The binder covers a largely hydrophobic surface on an acylglycerol kinase family protein from an unclassified Arthrobacter, where an exposed strand runs between helices and charged loops line the rim.

Target sequence: MTTPHRFDTITIIFNPNSTGDAPTLAQELSDELVPALPGTEIRLQPTEHAGHAVDLAQKAASAPNALIVSVSGDGGYNEVVNGVMASGSDDAVCAVLAAGNANDHSRVIGRKPLA

Starting minibinder, 87 residues: LSKEERLRRLLEEMGLEDISIFEEGDNLIAEARKTLGTGSAQEAFEFAERLRNELKRAFPGDYIGLHFAFDSERYILDFMIILRKRQ

Predicted complex (target, then binder):
């Protein structure tokens, strides 16, 4: 029997209309992971409107052994975290990807007090 | 060993650094950093998957979640780990 030692699915959520590097970074991440992780389903998932990332993340987090990646954007990361938390999954892991923008470890993912 | 001491030891054994553990509401929160030095997104995500599995194994019933920020140029992972504060 083969025991997988990696995520079963990785869903990369990004805003295709971002004026920054997010669409390029999302595609580059997918291009790197597909050949590197042949046993993992890589899903490149553009958002279509504000709030869509919440729904996408919630659905993706329901899959077993899932990683949900938000490629950096102002509100997109918070939506992904909220969606993963709303799924109730204790199996899903959430990540944010941003070149040079995510170096503040005090950035509270899912732990920041919400008003 | 307290839950906090067990968590800190686990994170140290896995090579995480800058470990900060604190209570927030009904939860025990840990923040910690993993520096890969060189690598790939594959290596970063495989490490995250192993960490999630170790946390679930070590803290059954208490593990809530794992989140991280990934610096894809320096391959630094900044984790947040959430456990129930049950004593």
């Amino acid at each position: 029997m083969t025991t997988p030692h990696r995520f079963d699915t990785i869903t990369i959520i990004f805003n295709p209309n971002s004026t920054g590097d997010a669409p390029t970074l999302a595609q580059e991440l997918s291009d790197e992971l597909v050949p590197a992780l042949p046993g993992t389903e890589i899903r490149l998932q553009p958002t279509e409107h504000a709030g869509h990332a919440v729904d996408l993340a919630q659905k993706a987090a329901s899959a077993p052994n899932a990683l949900i990646v938000s490629v950096s954007g102002d509100g997109g990361y918070n939506e992904v975290v909220n969606g993963v938390m709303a799924s109730g999954s204790d199996d899903a892991v959430c990540a944010v990807l941003a070149a040079g923008n995510a170096n503040d470890h005090s950035r509270v993912i899912g732990r920041k007090p919400l008003a | 060993l307290s839950k906090e001491e067990r968590l800190r030891r686990l994170l140290e054994e896995m090579g995480l650094e800058d470990i900060s553990i604190f209570e927030e509401g009904d939860n025990l929160i840990a923040e910690a950093r993993k520096t890969l030095g060189t690598g790939s997104a594959q290596e970063a995500f495989e490490f995250a998957e192993r960490l999630r599995n170790e946390l679930k194994r070590a803290f059954p019933g208490d593990y809530i979640g794992l989140h991280f920020a990934f610096d894809s140029e320096r391959y630094i992972l900044d984790f947040m780990i959430i456990l129930r504060k049950r004593q």

The binder's third strand pairs with target Cys94 and Val96, while its second helix sets Phe45 against target Leu29, Leu33, Leu67 and Val69. All structures and binding changes here are computed predictions, not observations. Each trial alters the baseline, the best binder so far.

## Trial 1

Problem: Could Y63H/F68Y/S72W weaken the interaction with the target?

Solution: Yes, it likely weakens it greatly, and no reliable complex is predicted. Binder Phe68, on the pairing strand, normally rests against target Leu67, Val93 and Ala95. Burying a hydroxyl there may be costly, though the two peripheral changes could contribute.

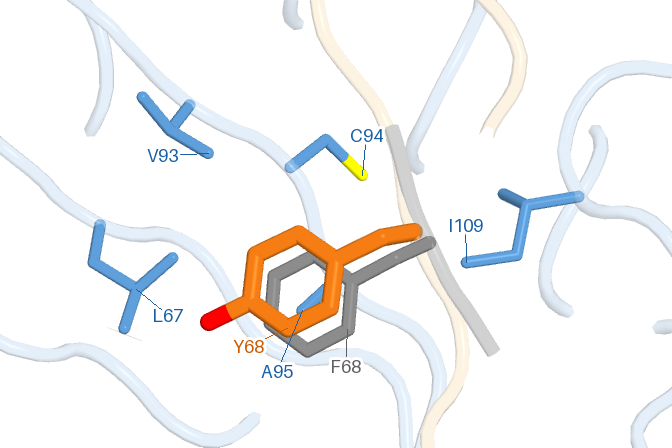
F68Y, with the old side chain gray and the new orange, beside target Leu67, Val93 and Ala95 in blue. Throughout, dashed lines are the polar contacts of just the one model drawn; only those that persist from model to model count as bonds in the text.

## Trial 2

Problem: Rate A41F/Y63H/D78S: helps, hurts, or neutral?

Solution: It hurts predicted binding badly. On the binder's second helix, Phe41 keeps alanine's backbone hydrogen bond to target Glu32 and adds packing with Glu28, Leu29 and Leu97. Binder Ser78 hydrogen-bonds to target His105, but links to target Asn65 and Asp90 break elsewhere. Added packing need not mean a better fit.

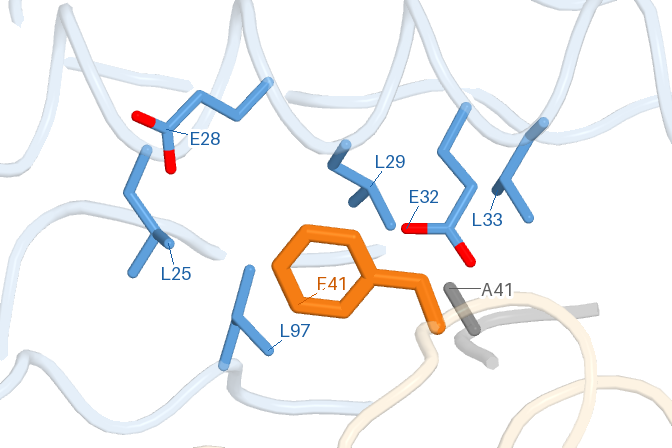
A41F beside target Glu28, Leu29, Glu32 and Leu97.

## Trial 3

Problem: Assess whether the A41P/D71E variant is likely to gain or lose affinity.

Solution: It is likely to lose affinity. Binder Pro41 meets target Leu29 but, lacking an amide hydrogen, cannot donate a backbone bond to target Glu32. Binder Glu71 finds no lasting partner. The binder shifts and its Leu66 unpairs from target Cys94, which may explain the loss.

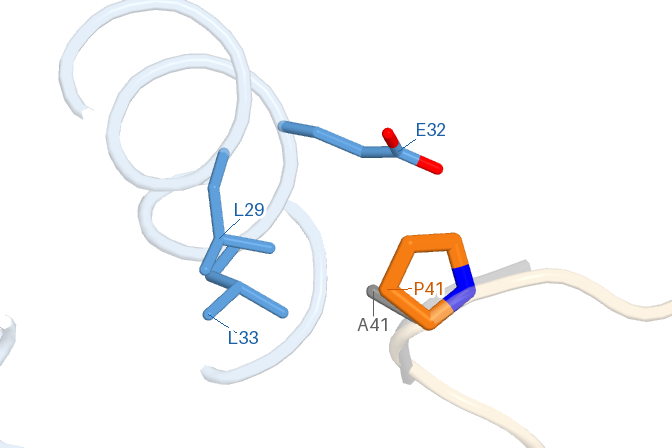
A41P near target Leu29, Glu32 and Leu33.

## Trial 4

Problem: Could I29E/A41Y/I82E weaken the interaction?

Solution: Yes, it is predicted to weaken it. Binder Tyr41 reaches target Leu29 and Leu97, while binder Phe68 loses target Leu67. Binder positions 29 and 82 stay off the target, so replacing their isoleucines with charges may instead harm the binder's own sheet.

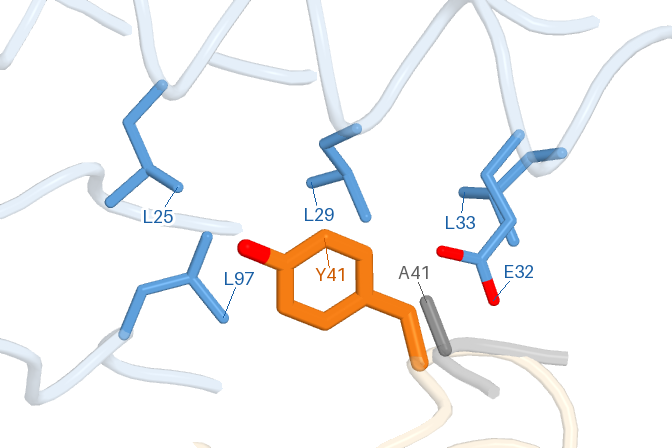
A41Y beside target Leu29, Glu32 and Leu97.

## Trial 5

Problem: Rate S72P/M80K: helps, hurts, or neutral?

Solution: Neutral, by prediction. The binder shifts, and its loop residue Pro72 settles against target Leu97, which serine only grazes. On its fourth strand, Lys80 gives up most of methionine's packing with target Ile109 and Arg111. These effects may cancel, or both may be minor.

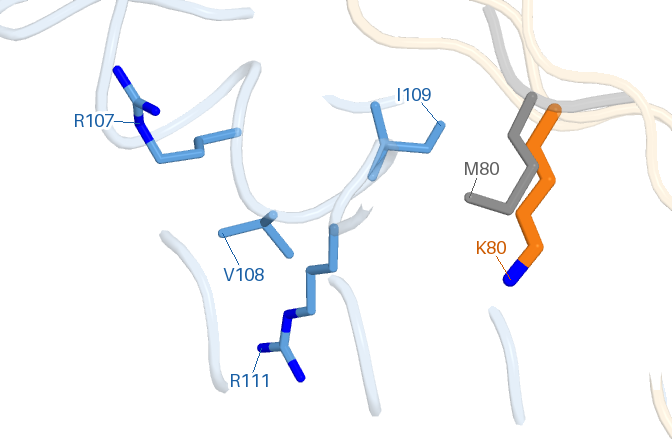
M80K near target Ile109 and Arg111.

## Trial 6

Problem: Assess whether E24W/Q42W/A69M is likely to gain or lose affinity.

Solution: Likely neither; predicted affinity holds. Binder Trp42 keeps glutamine's contacts with target Ala36 and Leu37 and adds Arg6. Binder Met69 leans on target Val96, while binder Trp24 has no stable partner. The binder moves and its Phe68 leaves target Leu67, perhaps offsetting the gains.

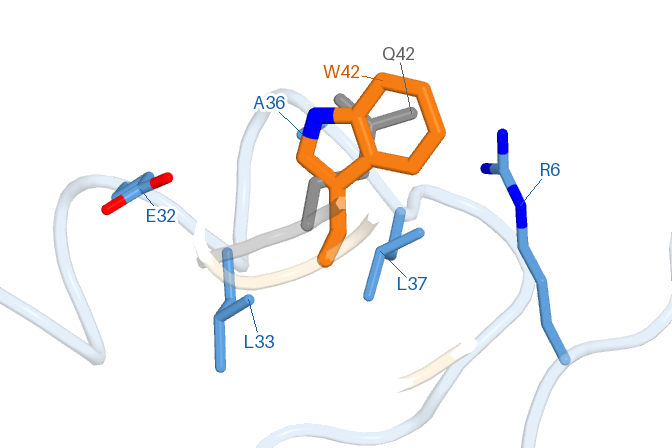
Q42W beside target Arg6, Ala36 and Leu37.

## Trial 7

Problem: Could E31N/A41S/Q42I weaken the interaction?

Solution: Unlikely; it is expected to stay similar. Binder Ser41 keeps the backbone bond to target Glu32 and adds a side-chain hydrogen bond, suggesting that a small residue fits here. Binder Ile42 retains target Ala36 but loses Leu37, and binder position 31 remains marginal to the interface.

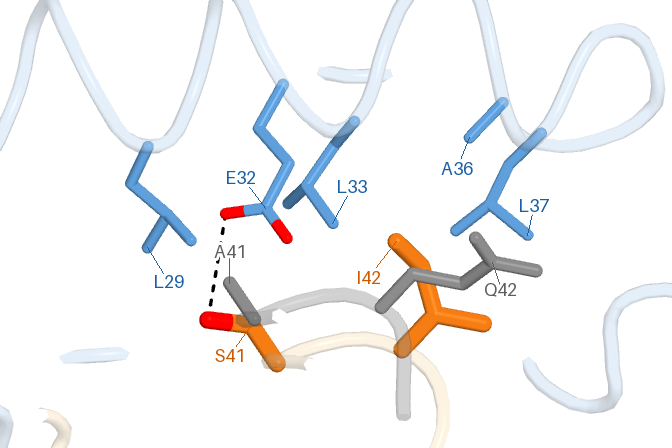
A41S/Q42I near target Glu32, Ala36 and Leu37.

## Trial 8

Problem: Rate L66D/D71W: helps, hurts, or neutral?

Solution: It hurts severely in the prediction, leaving no dependable bound arrangement. Binder Leu66 normally covers target Val93 and pairs with Cys94. Aspartate, charged and a poor strand former, probably suits neither role, although the bulky binder Trp71 could also interfere.

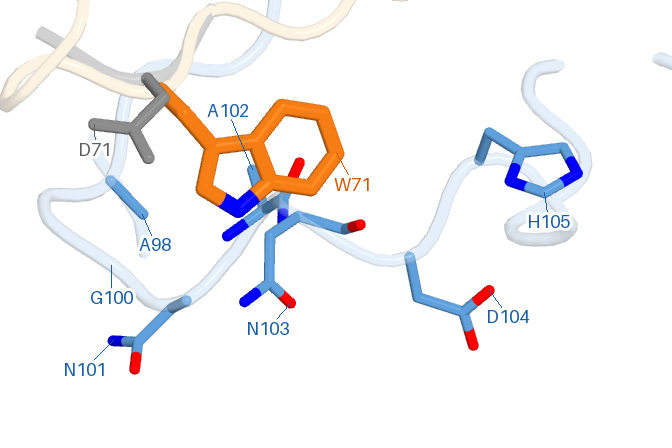
D71W, overlaid on the baseline's pose, near target Ala98, Asn101 and His105.

## Trial 9

Problem: Assess whether R52A/A69V/F70N is likely to gain or lose affinity.

Solution: It is likely to lose a great deal, and the binder cannot be placed with confidence. Alanine cannot reproduce binder Arg52's polar bonds to target Asn65 and Asp91, and asparagine lacks the ring that binder Phe70 lays on target Leu97. Either loss could matter, and A69V is not separated from them.

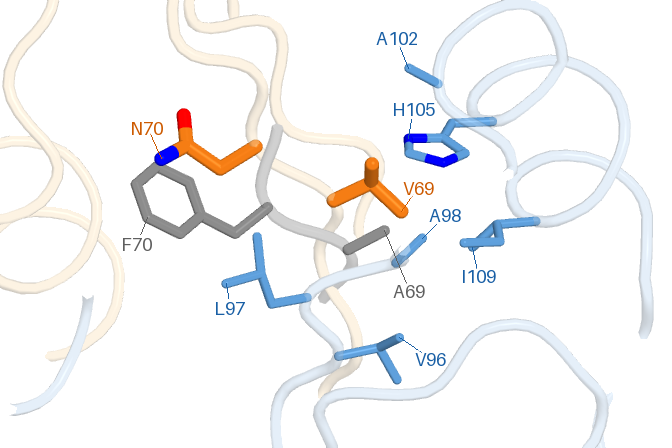
A69V/F70N beside target Val96, Leu97 and Ala98.

## Trial 10

Problem: Could F70E/D71Q weaken the interaction?

Solution: Yes, a large weakening is predicted. Binder Glu70 loses phenylalanine's backbone bond to target Val96 and most of its contact with Leu97. Binder Gln71 reaches target Ser106, but the binder shifts and its Phe45 leaves target Leu29 and Val69. This end of the pairing strand appears to need a hydrophobic anchor.

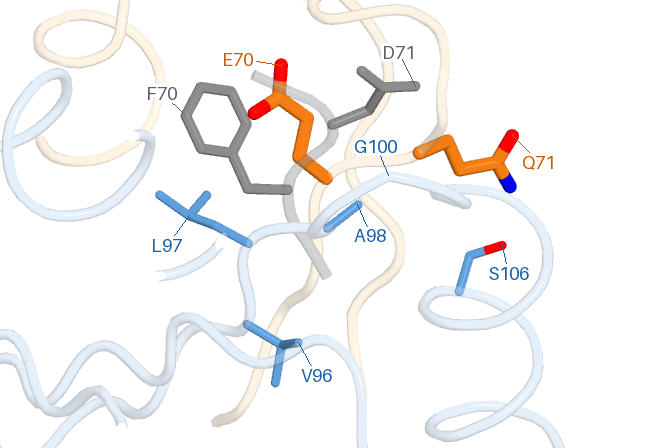
F70E/D71Q near target Val96, Leu97 and Ser106.

## Trial 11

Problem: Rate Q42A/G65Q: helps, hurts, or neutral?

Solution: It helps predicted binding, and both changes enter the baseline. Binder Gln65 reaches target Met85 and Leu114, where glycine offers no side chain. Binder Ala42 keeps target Leu37 while releasing Ala36. The new packing may help, as may alanine's preference for helices, but neither change is tested alone.

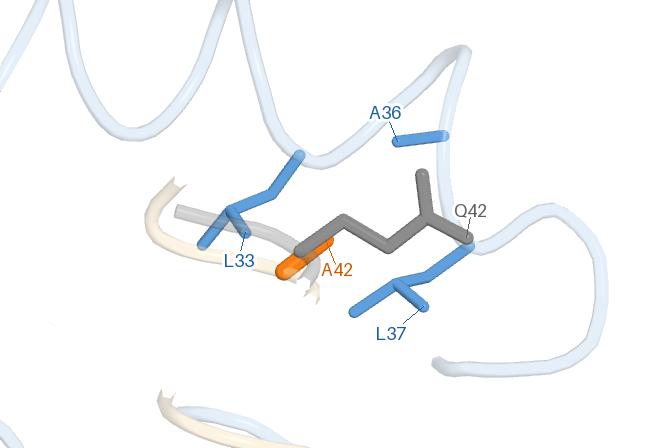
Q42A beside target Leu33, Ala36 and Leu37.

## Trial 12

Problem: Assess whether A42F/K56L/L66E is likely to gain or lose affinity.

Solution: A large loss is expected. Binder Phe42 adds contact with target Glu32 and Ala36, but binder Leu56 forfeits lysine's salt bridge to target Asp91, and the bridge from binder Glu46 to target Arg6 also breaks. Binder Glu66 stays paired with target Cys94 yet puts a charge against Val93, probably a further cost.

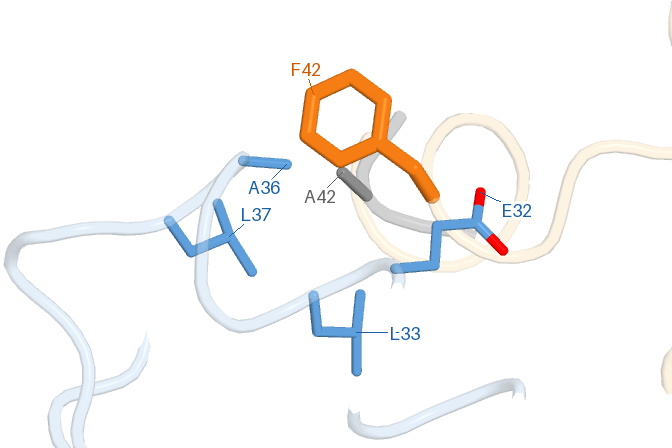
A42F near target Glu32, Ala36 and Leu37.

## Trial 13

Problem: Could R52K/H67Q/M80R weaken the interaction?

Solution: Unlikely; it is predicted to strengthen it, and all three changes join the baseline. Binder Lys52 keeps the hydrogen bonds to target Asn65 and Asp91 and makes a salt bridge to Asp91 that arginine lacks in the preceding baseline. Binder Gln67 adds target Val81 to its contact with Cys94. These gains may outweigh binder Arg80's withdrawal from target Ile109 and Gly110.

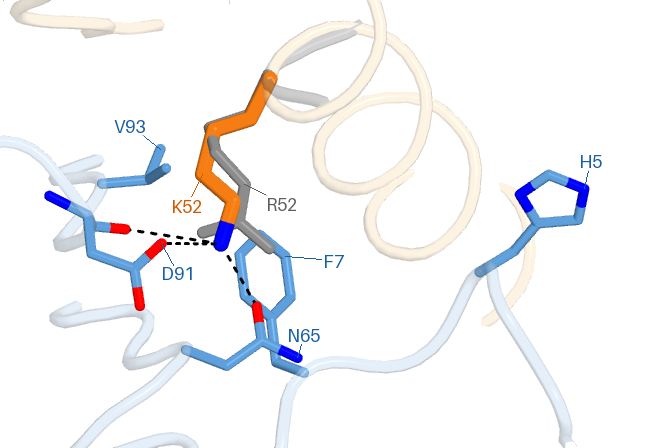
R52K beside target Asn65, Asp91 and Val93.

## Trial 14

Problem: Rate F45L/A48G/L66F: helps, hurts, or neutral?

Solution: It hurts modelled binding greatly. Binder Leu45 falls short of target Leu29 and Val69, and binder Gly48 loses target Phe7 and may loosen the helix. Binder Phe66 preserves leucine's contacts, so thinner packing beneath the helix is a plausible, though unproven, cause.

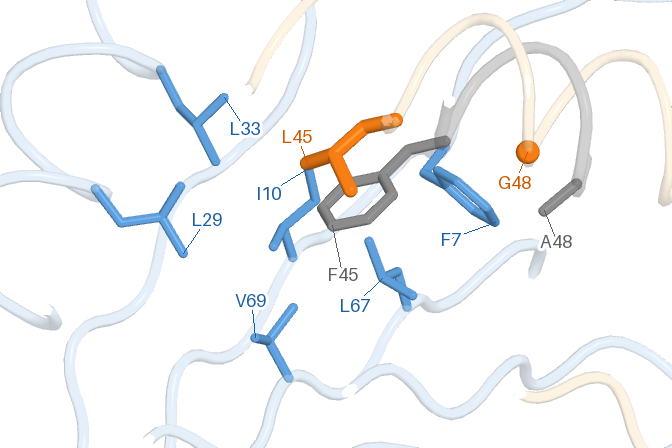
F45L/A48G near target Phe7, Leu29, Leu33, Leu67 and Val69.

## Trial 15

Problem: Assess whether N53M/Q67L is likely to gain or lose affinity.

Solution: Likely neither; computed affinity holds, and the baseline stays. Binder Leu67 keeps target Cys94 and trades Val81 for Met85 and Ile109, apparently an even exchange. Binder position 53 makes no lasting contact with either side chain in place.

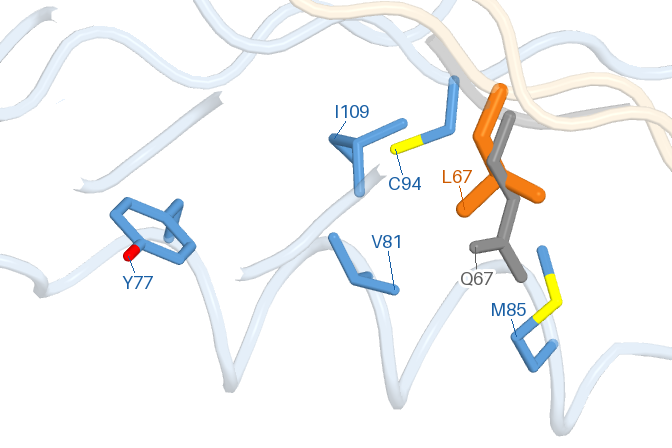
Q67L among target Val81, Met85, Cys94 and Ile109.

## Trial 16

Problem: Could R50H/Q67E weaken the interaction?

Solution: Unlikely; predicted binding stays similar, and neither change is kept. Binder His50 touches target His5 as arginine does. Binder Glu67 exchanges packing with target Val81 and Cys94 for a hydrogen bond to Tyr77, which may compensate.

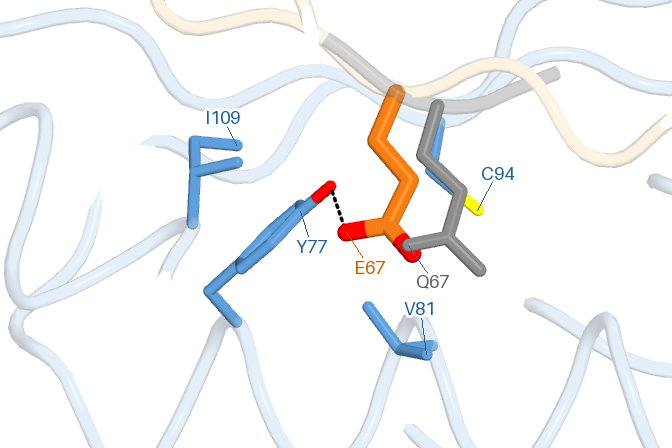
Q67E near target Tyr77, Val81 and Cys94.

## What the target wants

The best design overall carries Q42A/R52K/G65Q/H67Q/M80R and is predicted to bind better than the starting one.

Final sequence: LSKEERLRRLLEEMGLEDISIFEEGDNLIAEARKTLGTGSAAEAFEFAERLKNELKRAFPGDYIQLQFAFDSERYILDFRIILRKRQ

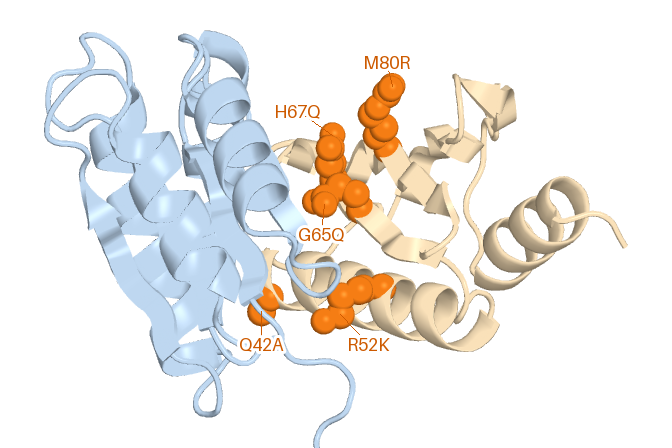
The final complex, with the target pale blue, the binder pale orange and side chains that differ from the start as orange spheres.

Because every trial combines changes, preferences at single positions are inferences. The predictions favor a binder strand whose backbone pairs with target Cys94, Val96 and Ala98, with hydrophobic binder Leu66, Phe68 and Phe70 covering target Val93, Ala95 and Leu97. On that strand, glutamine at 65 accompanies a gain, and position 67 accepts glutamine, leucine or glutamate.

On the binder's helix, they favor Phe45 in the hydrophobic patch, small residues at 41 and 48, and alanine at the more tolerant position 42. Complementary charges secure the rim, with binder Glu46 facing target Arg6, and binder Lys52 and Lys56 facing target Asp91.

They disfavor polar or charged replacements at binder positions 66, 68 and 70, aromatics or proline at 41, reduced packing at 45 and 48, and removal of the positive charges at 52 and 56.